# Antibody edits at a tyrosine-rich site on a lipocalin-like protein

A tyrosine, offering a broad ring for packing and a hydroxyl for hydrogen bonding, stood on one strand of the target, a bacterial lipocalin-like domain-containing protein. The binder was an antibody Fv.

Target sequence: MKLVILVCLLLYSCAKKENTIINPLHGSWLMKEIHYIYPDSTYSQPQAFTGRFLFTKNHYSIMYNPWTNERIPFQILSKPSDAEILASFKTIVFNSGSYLQSDSTITSTADIAKVPGFEGGKQFYRYKITGDQLDITMFDETYPDGKKPDWYGKLNVRFVLQREELLAEGN

Starting design: VH: QVQLVQSGAEVKKPGSSVKVSCKASGGSSGSVIISWVRQAPGQGLEWMGRISIDTGTANYAQKFQGRVTITADKSTSTAYMELSSLRSEDTAVYYCARPEFDPSYNVPMMAYWGQGTLVTVSS VL: DIQMTQSPSSVSASVGDRVTITCRASQGIASDLAWYQQTPGKAPKLLIYAASVLQSGVPSRFSGSGSGTDFTLTISSLQPEDFATYYCQQTYSSEMTFGPGTKVDIK

The predicted pose of the binder on its target:
Amino acid sequence: MKLVILVCLLLYSCAKKENTIINPLHGSWLMKEIHYIYPDSTYSQPQAFTGRFLFTKNHYSIMYNPWTNERIPFQILSKPSDAEILASFKTIVFNSGSYLQSDSTITSTADIAKVPGFEGGKQFYRYKITGDQLDITMFDETYPDGKKPDWYGKLNVRFVLQREELLAEGN
Amino acid sequence: QVQLVQSGAEVKKPGSSVKVSCKASGGSSGSVIISWVRQAPGQGLEWMGRISIDTGTANYAQKFQGRVTITADKSTSTAYMELSSLRSEDTAVYYCARPEFDPSYNVPMMAYWGQGTLVTVSS
Amino acid sequence: DIQMTQSPSSVSASVGDRVTITCRASQGIASDLAWYQQTPGKAPKLLIYAASVLQSGVPSRFSGSGSGTDFTLTISSLQPEDFATYYCQQTYSSEMTFGPGTKVDIK
Repeated sequence: MKLVILVCLLLYSCAKKENTIINPLHGSWLMKEIHYIYPDSTYSQPQAFTGRFLFTKNHYSIMYNPWTNERIPFQILSKPSDAEILASFKTIVFNSGSYLQSDSTITSTADIAKVPGFEGGKQFYRYKITGDQLDITMFDETYPDGKKPDWYGKLNVRFVLQREELLAEGN
Repeated sequence: QVQLVQSGAEVKKPGSSVKVSCKASGGSSGSVIISWVRQAPGQGLEWMGRISIDTGTANYAQKFQGRVTITADKSTSTAYMELSSLRSEDTAVYYCARPEFDPSYNVPMMAYWGQGTLVTVSS
Repeated sequence: DIQMTQSPSSVSASVGDRVTITCRASQGIASDLAWYQQTPGKAPKLLIYAASVLQSGVPSRFSGSGSGTDFTLTISSLQPEDFATYYCQQTYSSEMTFGPGTKVDIK
């Protein structure tokens, strides 16, 4: 009886290892602000409309509306006109793939992208996490062929994101 | 809707200063950048400078450095352009413009313009 | 710092004509170029940005092309309301200089 209680307490202590956030970057981040930073000017959206960044152990997904207004719905969701399709293409940024992380940097490599031909492209970020806030700035990009976009060296894109509720993964 | 409303026409003497206002209204919650562009009679457009209303940070064209001062009042969403040591060559229509930023192409462009303010410099 | 030139300085054309206006930058500006239309007594109106992107609400007869230093605005079939002066502007550097303008007269 007393020995069974002691064994149960020892087993409980061994089994009490909680799920711990080992990497504070992991999880889901809701976009709050976006800032387009040129050397002499900044175009800011301090109440960004809709965006989410996701980081798992080895993979990322980013998706966001880069504009300050809502996306205009198609009149018939399954049968958009050519004009509706063209207008909608600009209203979502999306890519997903793998990433490498240091203490202050992230290098992403896209294997899925909204823009055809960006697969294999890389984006380079500096980041800082303060509690439930992620501050992350894209400062460089390379296309799959190694060339850089026209904005390279002129534009940094800074995102401010808020941690969404962390969900414990099931076994 | 984005609107830019400028102060009225002014007549000034050489050597004096003029201060033109531009009130921005409408649009969504993004930052407000105001640029100033002038146009002398029969002449082309001339970019003078810009200001971020939110931060008060201004940049100037080299030609106007030292003579132009661009300021902002965040509480009224108003930008001001002051040009000092006026000469007859400064007679022009002065426009404010608000750039929009297209993140799909990562470029700004002067999408919205005020009505213009005629400043006449005569003795 | 970046100087912009335009050619021609003026053109006379008839309704229905194809009009081509060129703009040249003193150094490479990638595709960071805008085109404006200005009618007398009015503020400029944005037509094209990023060299080739048509602003919302601008008729499809307007088009732009080019990159680097040489850029073109084309009006495929001139209309009476297209009588105006057209300006290019580089948006590459912080001092966003304009071209001198091209006046289009309808004759």

That tyrosine was target Y43. Numbering runs sequentially along each chain, and binder residues are marked heavy-chain or light-chain. Every structure and outcome here was predicted computationally, and none was measured in an assay.

## The heavy-chain CDR3 loop

In round 1, heavy-chain S104Y yielded a far tighter predicted binder than the start and became the running best. The starting design could not be placed reliably on the target, whereas the new tyrosine lay against target F89 and K90. Its ring probably suited both the phenylalanine and the hydrocarbon stem of the lysine.

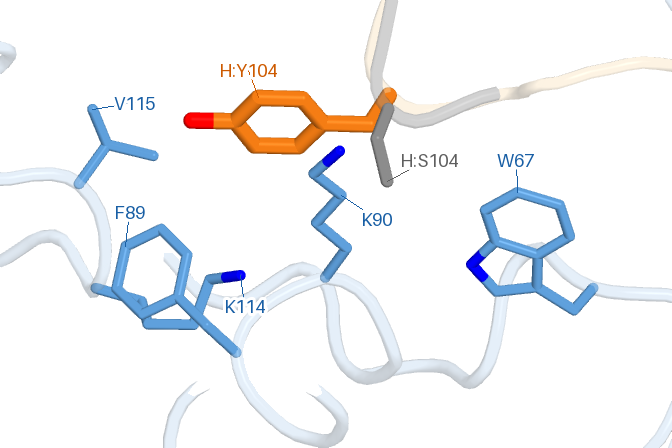
Heavy-chain S104Y, with the old side chain in gray, the new one in orange, and target residues including F89 and K90 in blue. These views use one predicted model apiece and draw its polar contacts as dashes; the text goes by what most predictions agree on, which may be fewer bonds.

In round 2, heavy-chain F101L was a step backward in predicted binding. Leucine still touched target Y36, Y38 and Y43, but heavy-chain S28, S31 and P108 lost contacts with target T68, S44 and Y43, respectively. The flat phenylalanine ring may have seated the surrounding loops better.

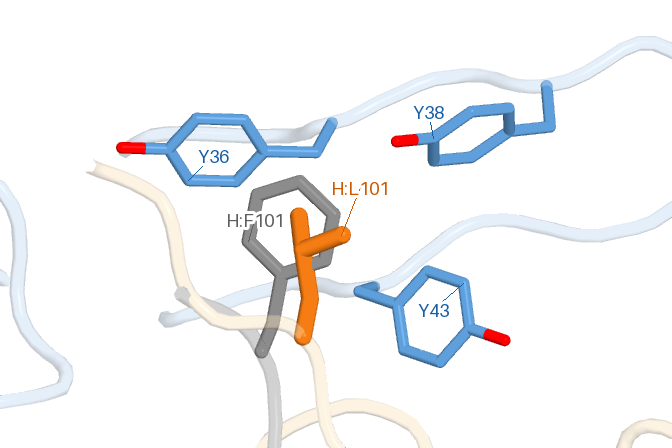
Heavy-chain F101L with target Y36, Y38 and Y43.

## The light-chain loops and the middle of heavy-chain CDR3

In round 3, light-chain V53T was expected to lower affinity sharply. Valine had only grazed target K90, yet with the similarly sized, more polar threonine no dependable complex emerged. So slight a contact did not explain the loss.

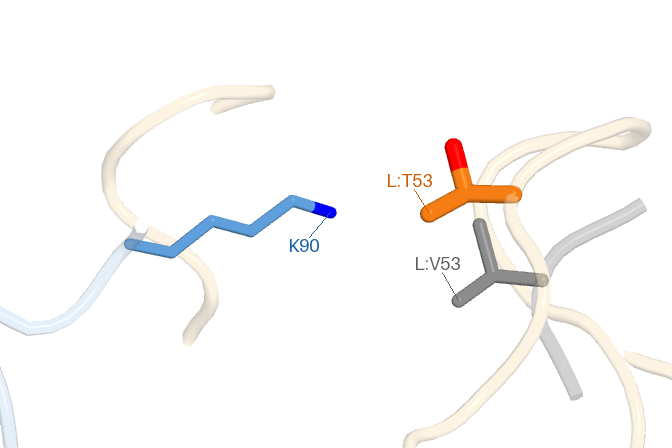
Light-chain V53T with target K90.

In round 4, heavy-chain P103L gave a far looser binder in the model. Proline had nestled against target Y36, P66 and W67, and with leucine the placement became uncertain. The compact ring probably both fitted that space and held the loop in shape.

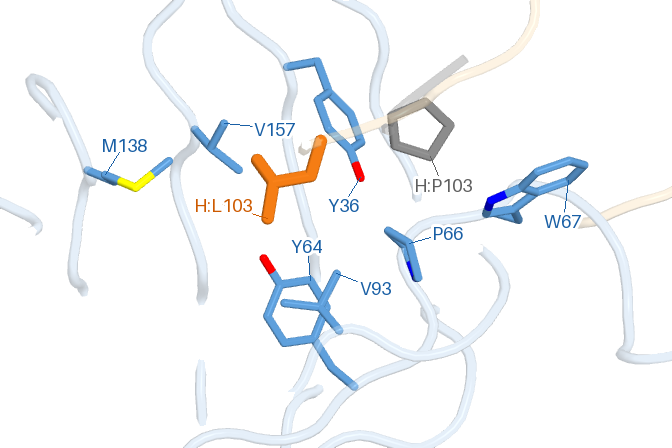
Heavy-chain P103L with target residues including Y36, P66 and W67.

In round 5, light-chain S94F was a large setback for computed binding. Serine had touched target D40 and hydrogen-bonded to it, while the variant had no reliable pose. Phenylalanine cannot make that bond, and its bulk likely sat poorly beside a carboxylate.

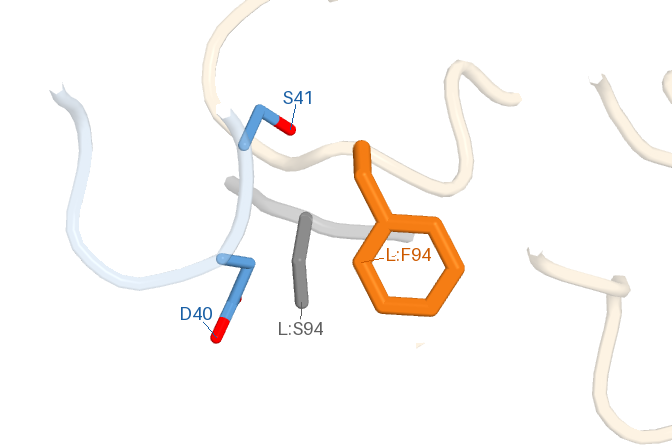
Light-chain S94F with target D40 and S41.

In round 6, light-chain A30H/V53Q was predicted to reduce affinity greatly. The alanine had rested on target D150 and the valine had brushed target K90, but the edited antibody could not be positioned with confidence. Either larger, more polar replacement could have been responsible.

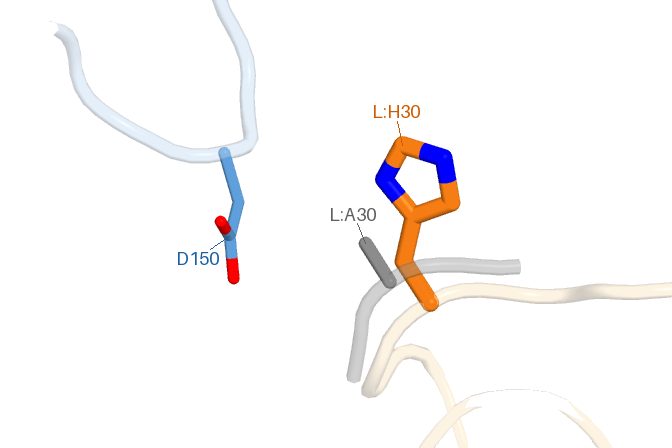
Light-chain A30H with target D150.

In round 7, heavy-chain D102L/Y104E produced a much weaker predicted binder. The aspartate had lain against target W67 and the tyrosine against target F89 and K90; afterward, no trustworthy arrangement remained. Losing the ring was a plausible cause, although the paired edits left the blame unresolved.

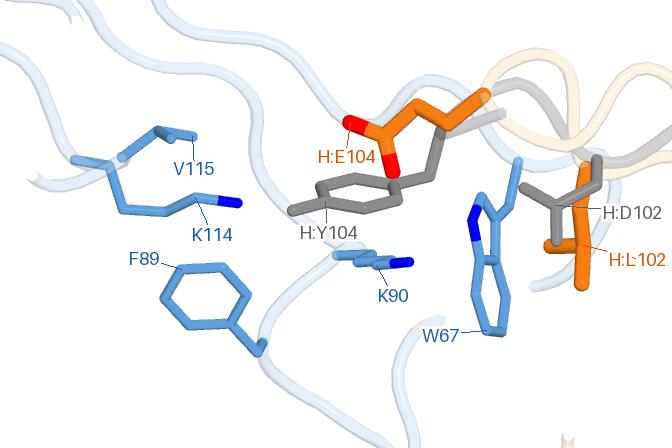
Heavy-chain D102L/Y104E with target residues including W67, F89 and K90.

In round 8, heavy-chain D102Y fell far behind the running best in modelled binding. Replacing the aspartate beside target W67 again left the pose uncertain, this time with heavy-chain Y104 intact. The position may have needed a short polar side chain, despite its aromatic neighbour.

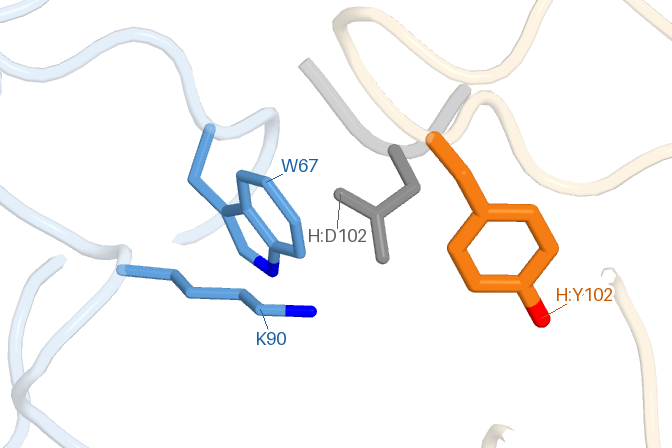
Heavy-chain D102Y with target W67 and K90.

## The surface around target Y38

In round 9, heavy-chain N106L with light-chain M96W was expected to raise affinity greatly, and both were carried forward. Leucine kept the asparagine's backbone hydrogen bond to target Y38 and its packing against target W151 and L155, and also reached target Y36. The tryptophan, like the methionine, only skimmed target Y43. The contacts suggested that leucine better matched a hydrophobic patch, but neither edit was tested alone.

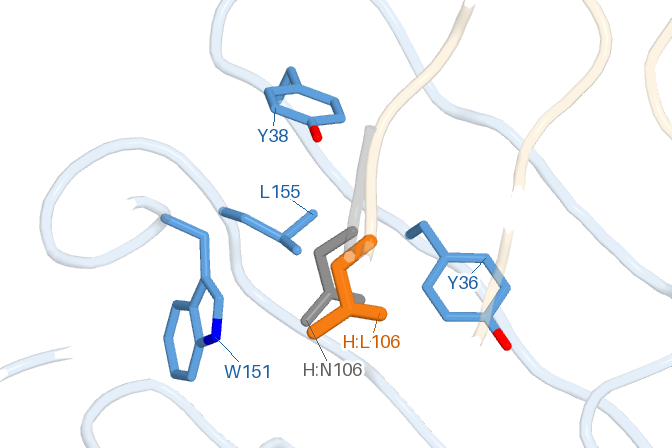
Heavy-chain N106L with target Y36, Y38, W151 and L155.

In round 10, heavy-chain S28T/P108T yielded a far looser predicted binder. Heavy-chain position 28 still touched target T68, while heavy-chain position 108 exchanged packing against target Y38 and Y43 for a hydrogen bond to the latter. That bond may have been poor compensation for the proline ring, though the edits were not separated.

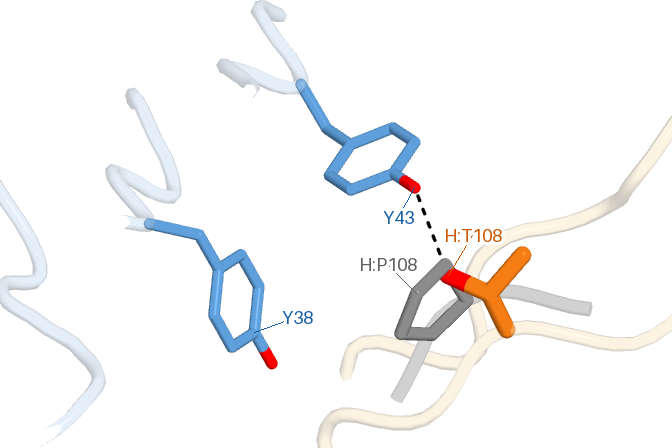
Heavy-chain P108T with target Y38 and Y43.

In round 11, heavy-chain F101L/V107W was a long step backward in computed binding. The phenylalanine had engaged target Y36, Y38 and Y43, the valine had scarcely reached target Y38, and the variant found no convincing placement. The leucine had already hurt on its own, and the bulky tryptophan may have added crowding.

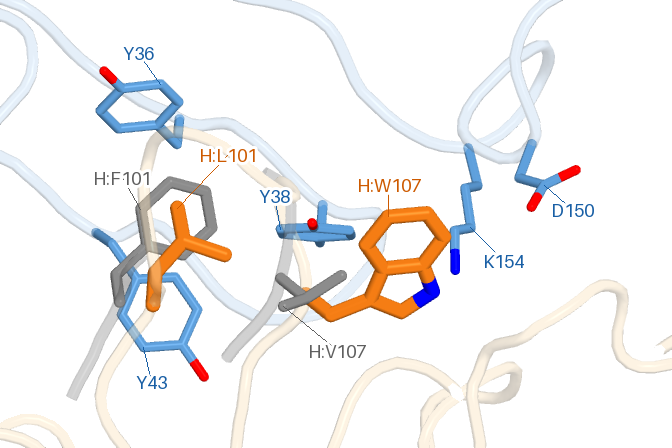
Heavy-chain F101L/V107W with target residues including Y36, Y38 and Y43.

In round 12, light-chain D32Y was predicted to raise affinity and joined the running best. Aspartate had formed a salt bridge with target K154. Tyrosine instead hydrogen-bonded to target Y38 and lay against target Y38, D150 and K154. The broader fit apparently outweighed the charge pair, which can be worth little when water competes for both partners.

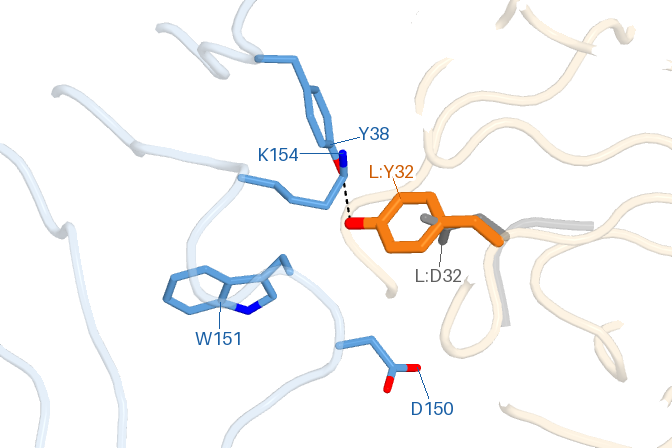
Light-chain D32Y with target Y38, D150, W151 and K154.

## The CDR1 loops and heavy-chain CDR3

In round 13, heavy-chain S31Y/P108T gave a looser binder in the model. Serine had hydrogen-bonded to the backbone of target T42 and S44, whereas tyrosine merely brushed the latter. Threonine touched and bonded to target Y43 but lacked proline's contact with target Y38. Elsewhere, heavy-chain N59 left target D40, and light-chain Y32 lost its bond to target Y38. Either edit could have contributed.

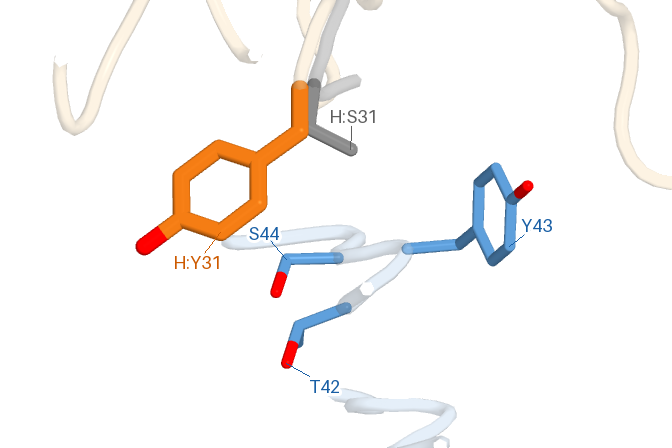
Heavy-chain S31Y with target T42, Y43 and S44.

In round 14, heavy-chain Y104S with light-chain S31R was a step down in predicted binding. The new serine touched target K90 and bonded to its backbone, but did not reach target F89. Arginine replaced a hydrogen bond to target D150 with simple packing, forming no salt bridge. The result agreed with round 1 on the value of the ring, without isolating it.

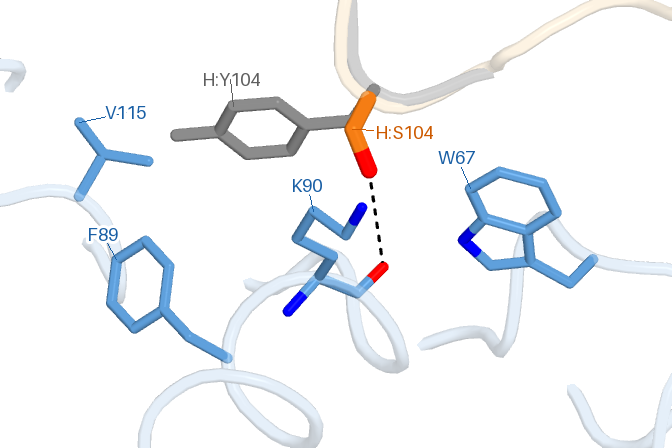
Heavy-chain Y104S with target W67, F89, K90 and V115.

## The surface around target Y43

In round 15, heavy-chain I33H was expected to leave affinity about the same, and it was not kept. Histidine preserved the packing against target Y43 and bonded to the backbone of target T42, but heavy-chain S31 lost its own bond there. Heavy-chain S28 gained a bond to target T68, while heavy-chain N59 lost touch with target D40. The gains and losses seemed to cancel.

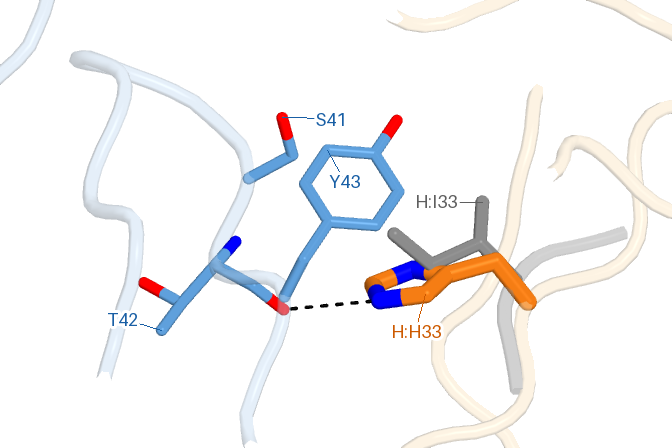
Heavy-chain I33H with target S41, T42 and Y43.

In round 16, heavy-chain S29L yielded a tighter predicted binder and was carried forward. Serine had hardly touched target P46, whereas leucine settled against target Y43. Covering more of that ring probably helped, even though heavy-chain D102 lost contact with target W67.

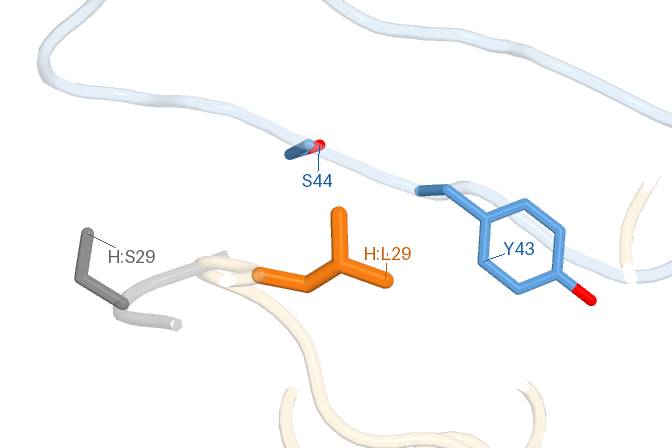
Heavy-chain S29L with target Y43 and S44, the old binder superimposed on the new pose.

In round 17, heavy-chain P108I was a large step backward in modelled binding. Isoleucine kept proline's contact with target Y38 but lost target Y43. Heavy-chain P99 also parted from target Y43, and light-chain Y32 from target Y38, although heavy-chain D102 regained target W67. These wider shifts suggested that proline had organized its neighbours, consistent with both variants carrying threonine there.

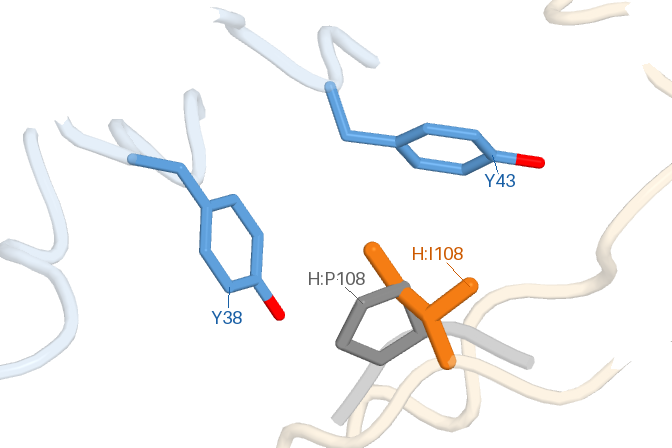
Heavy-chain P108I with target Y38 and Y43.

## The whole interface

The overall best was the design from round 16, carrying heavy-chain S29L/S104Y/N106L and light-chain D32Y/M96W. It had a confidently modelled interface and was predicted to bind far better than the start.

Final design: VH: QVQLVQSGAEVKKPGSSVKVSCKASGGSLGSVIISWVRQAPGQGLEWMGRISIDTGTANYAQKFQGRVTITADKSTSTAYMELSSLRSEDTAVYYCARPEFDPYYLVPMMAYWGQGTLVTVSS VL: DIQMTQSPSSVSASVGDRVTITCRASQGIASYLAWYQQTPGKAPKLLIYAASVLQSGVPSRFSGSGSGTDFTLTISSLQPEDFATYYCQQTYSSEWTFGPGTKVDIK

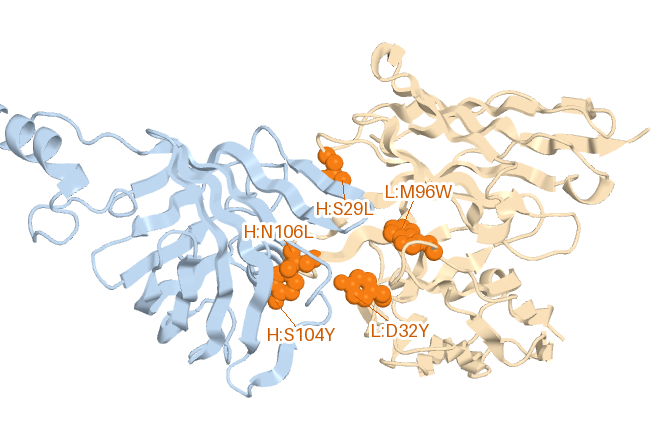
The final complex, with the target in pale blue, the binder in pale orange, and side chains that differ from the start as orange spheres.

The predictions favored covering target Y36, Y38 and Y43 with rings and nonpolar side chains: heavy-chain F101, P103, P108, L29 and L106, the last tested only alongside light-chain W96. They also favored tyrosine at heavy-chain position 104, against target F89 and K90, and at light-chain position 32, against target Y38 and K154.

Around that core, the preferred designs kept small polar residues: heavy-chain S31 at the target's backbone, light-chain S31 by target D150, light-chain S94 and heavy-chain D102. Variants that enlarged these fared worse, though some carried a second edit. The predictions also disfavored replacing heavy-chain P103 or P108, shrinking heavy-chain F101, or making light-chain V53 polar, and a new hydrogen bond did not rescue variants that gave up packing against the target's aromatic rings.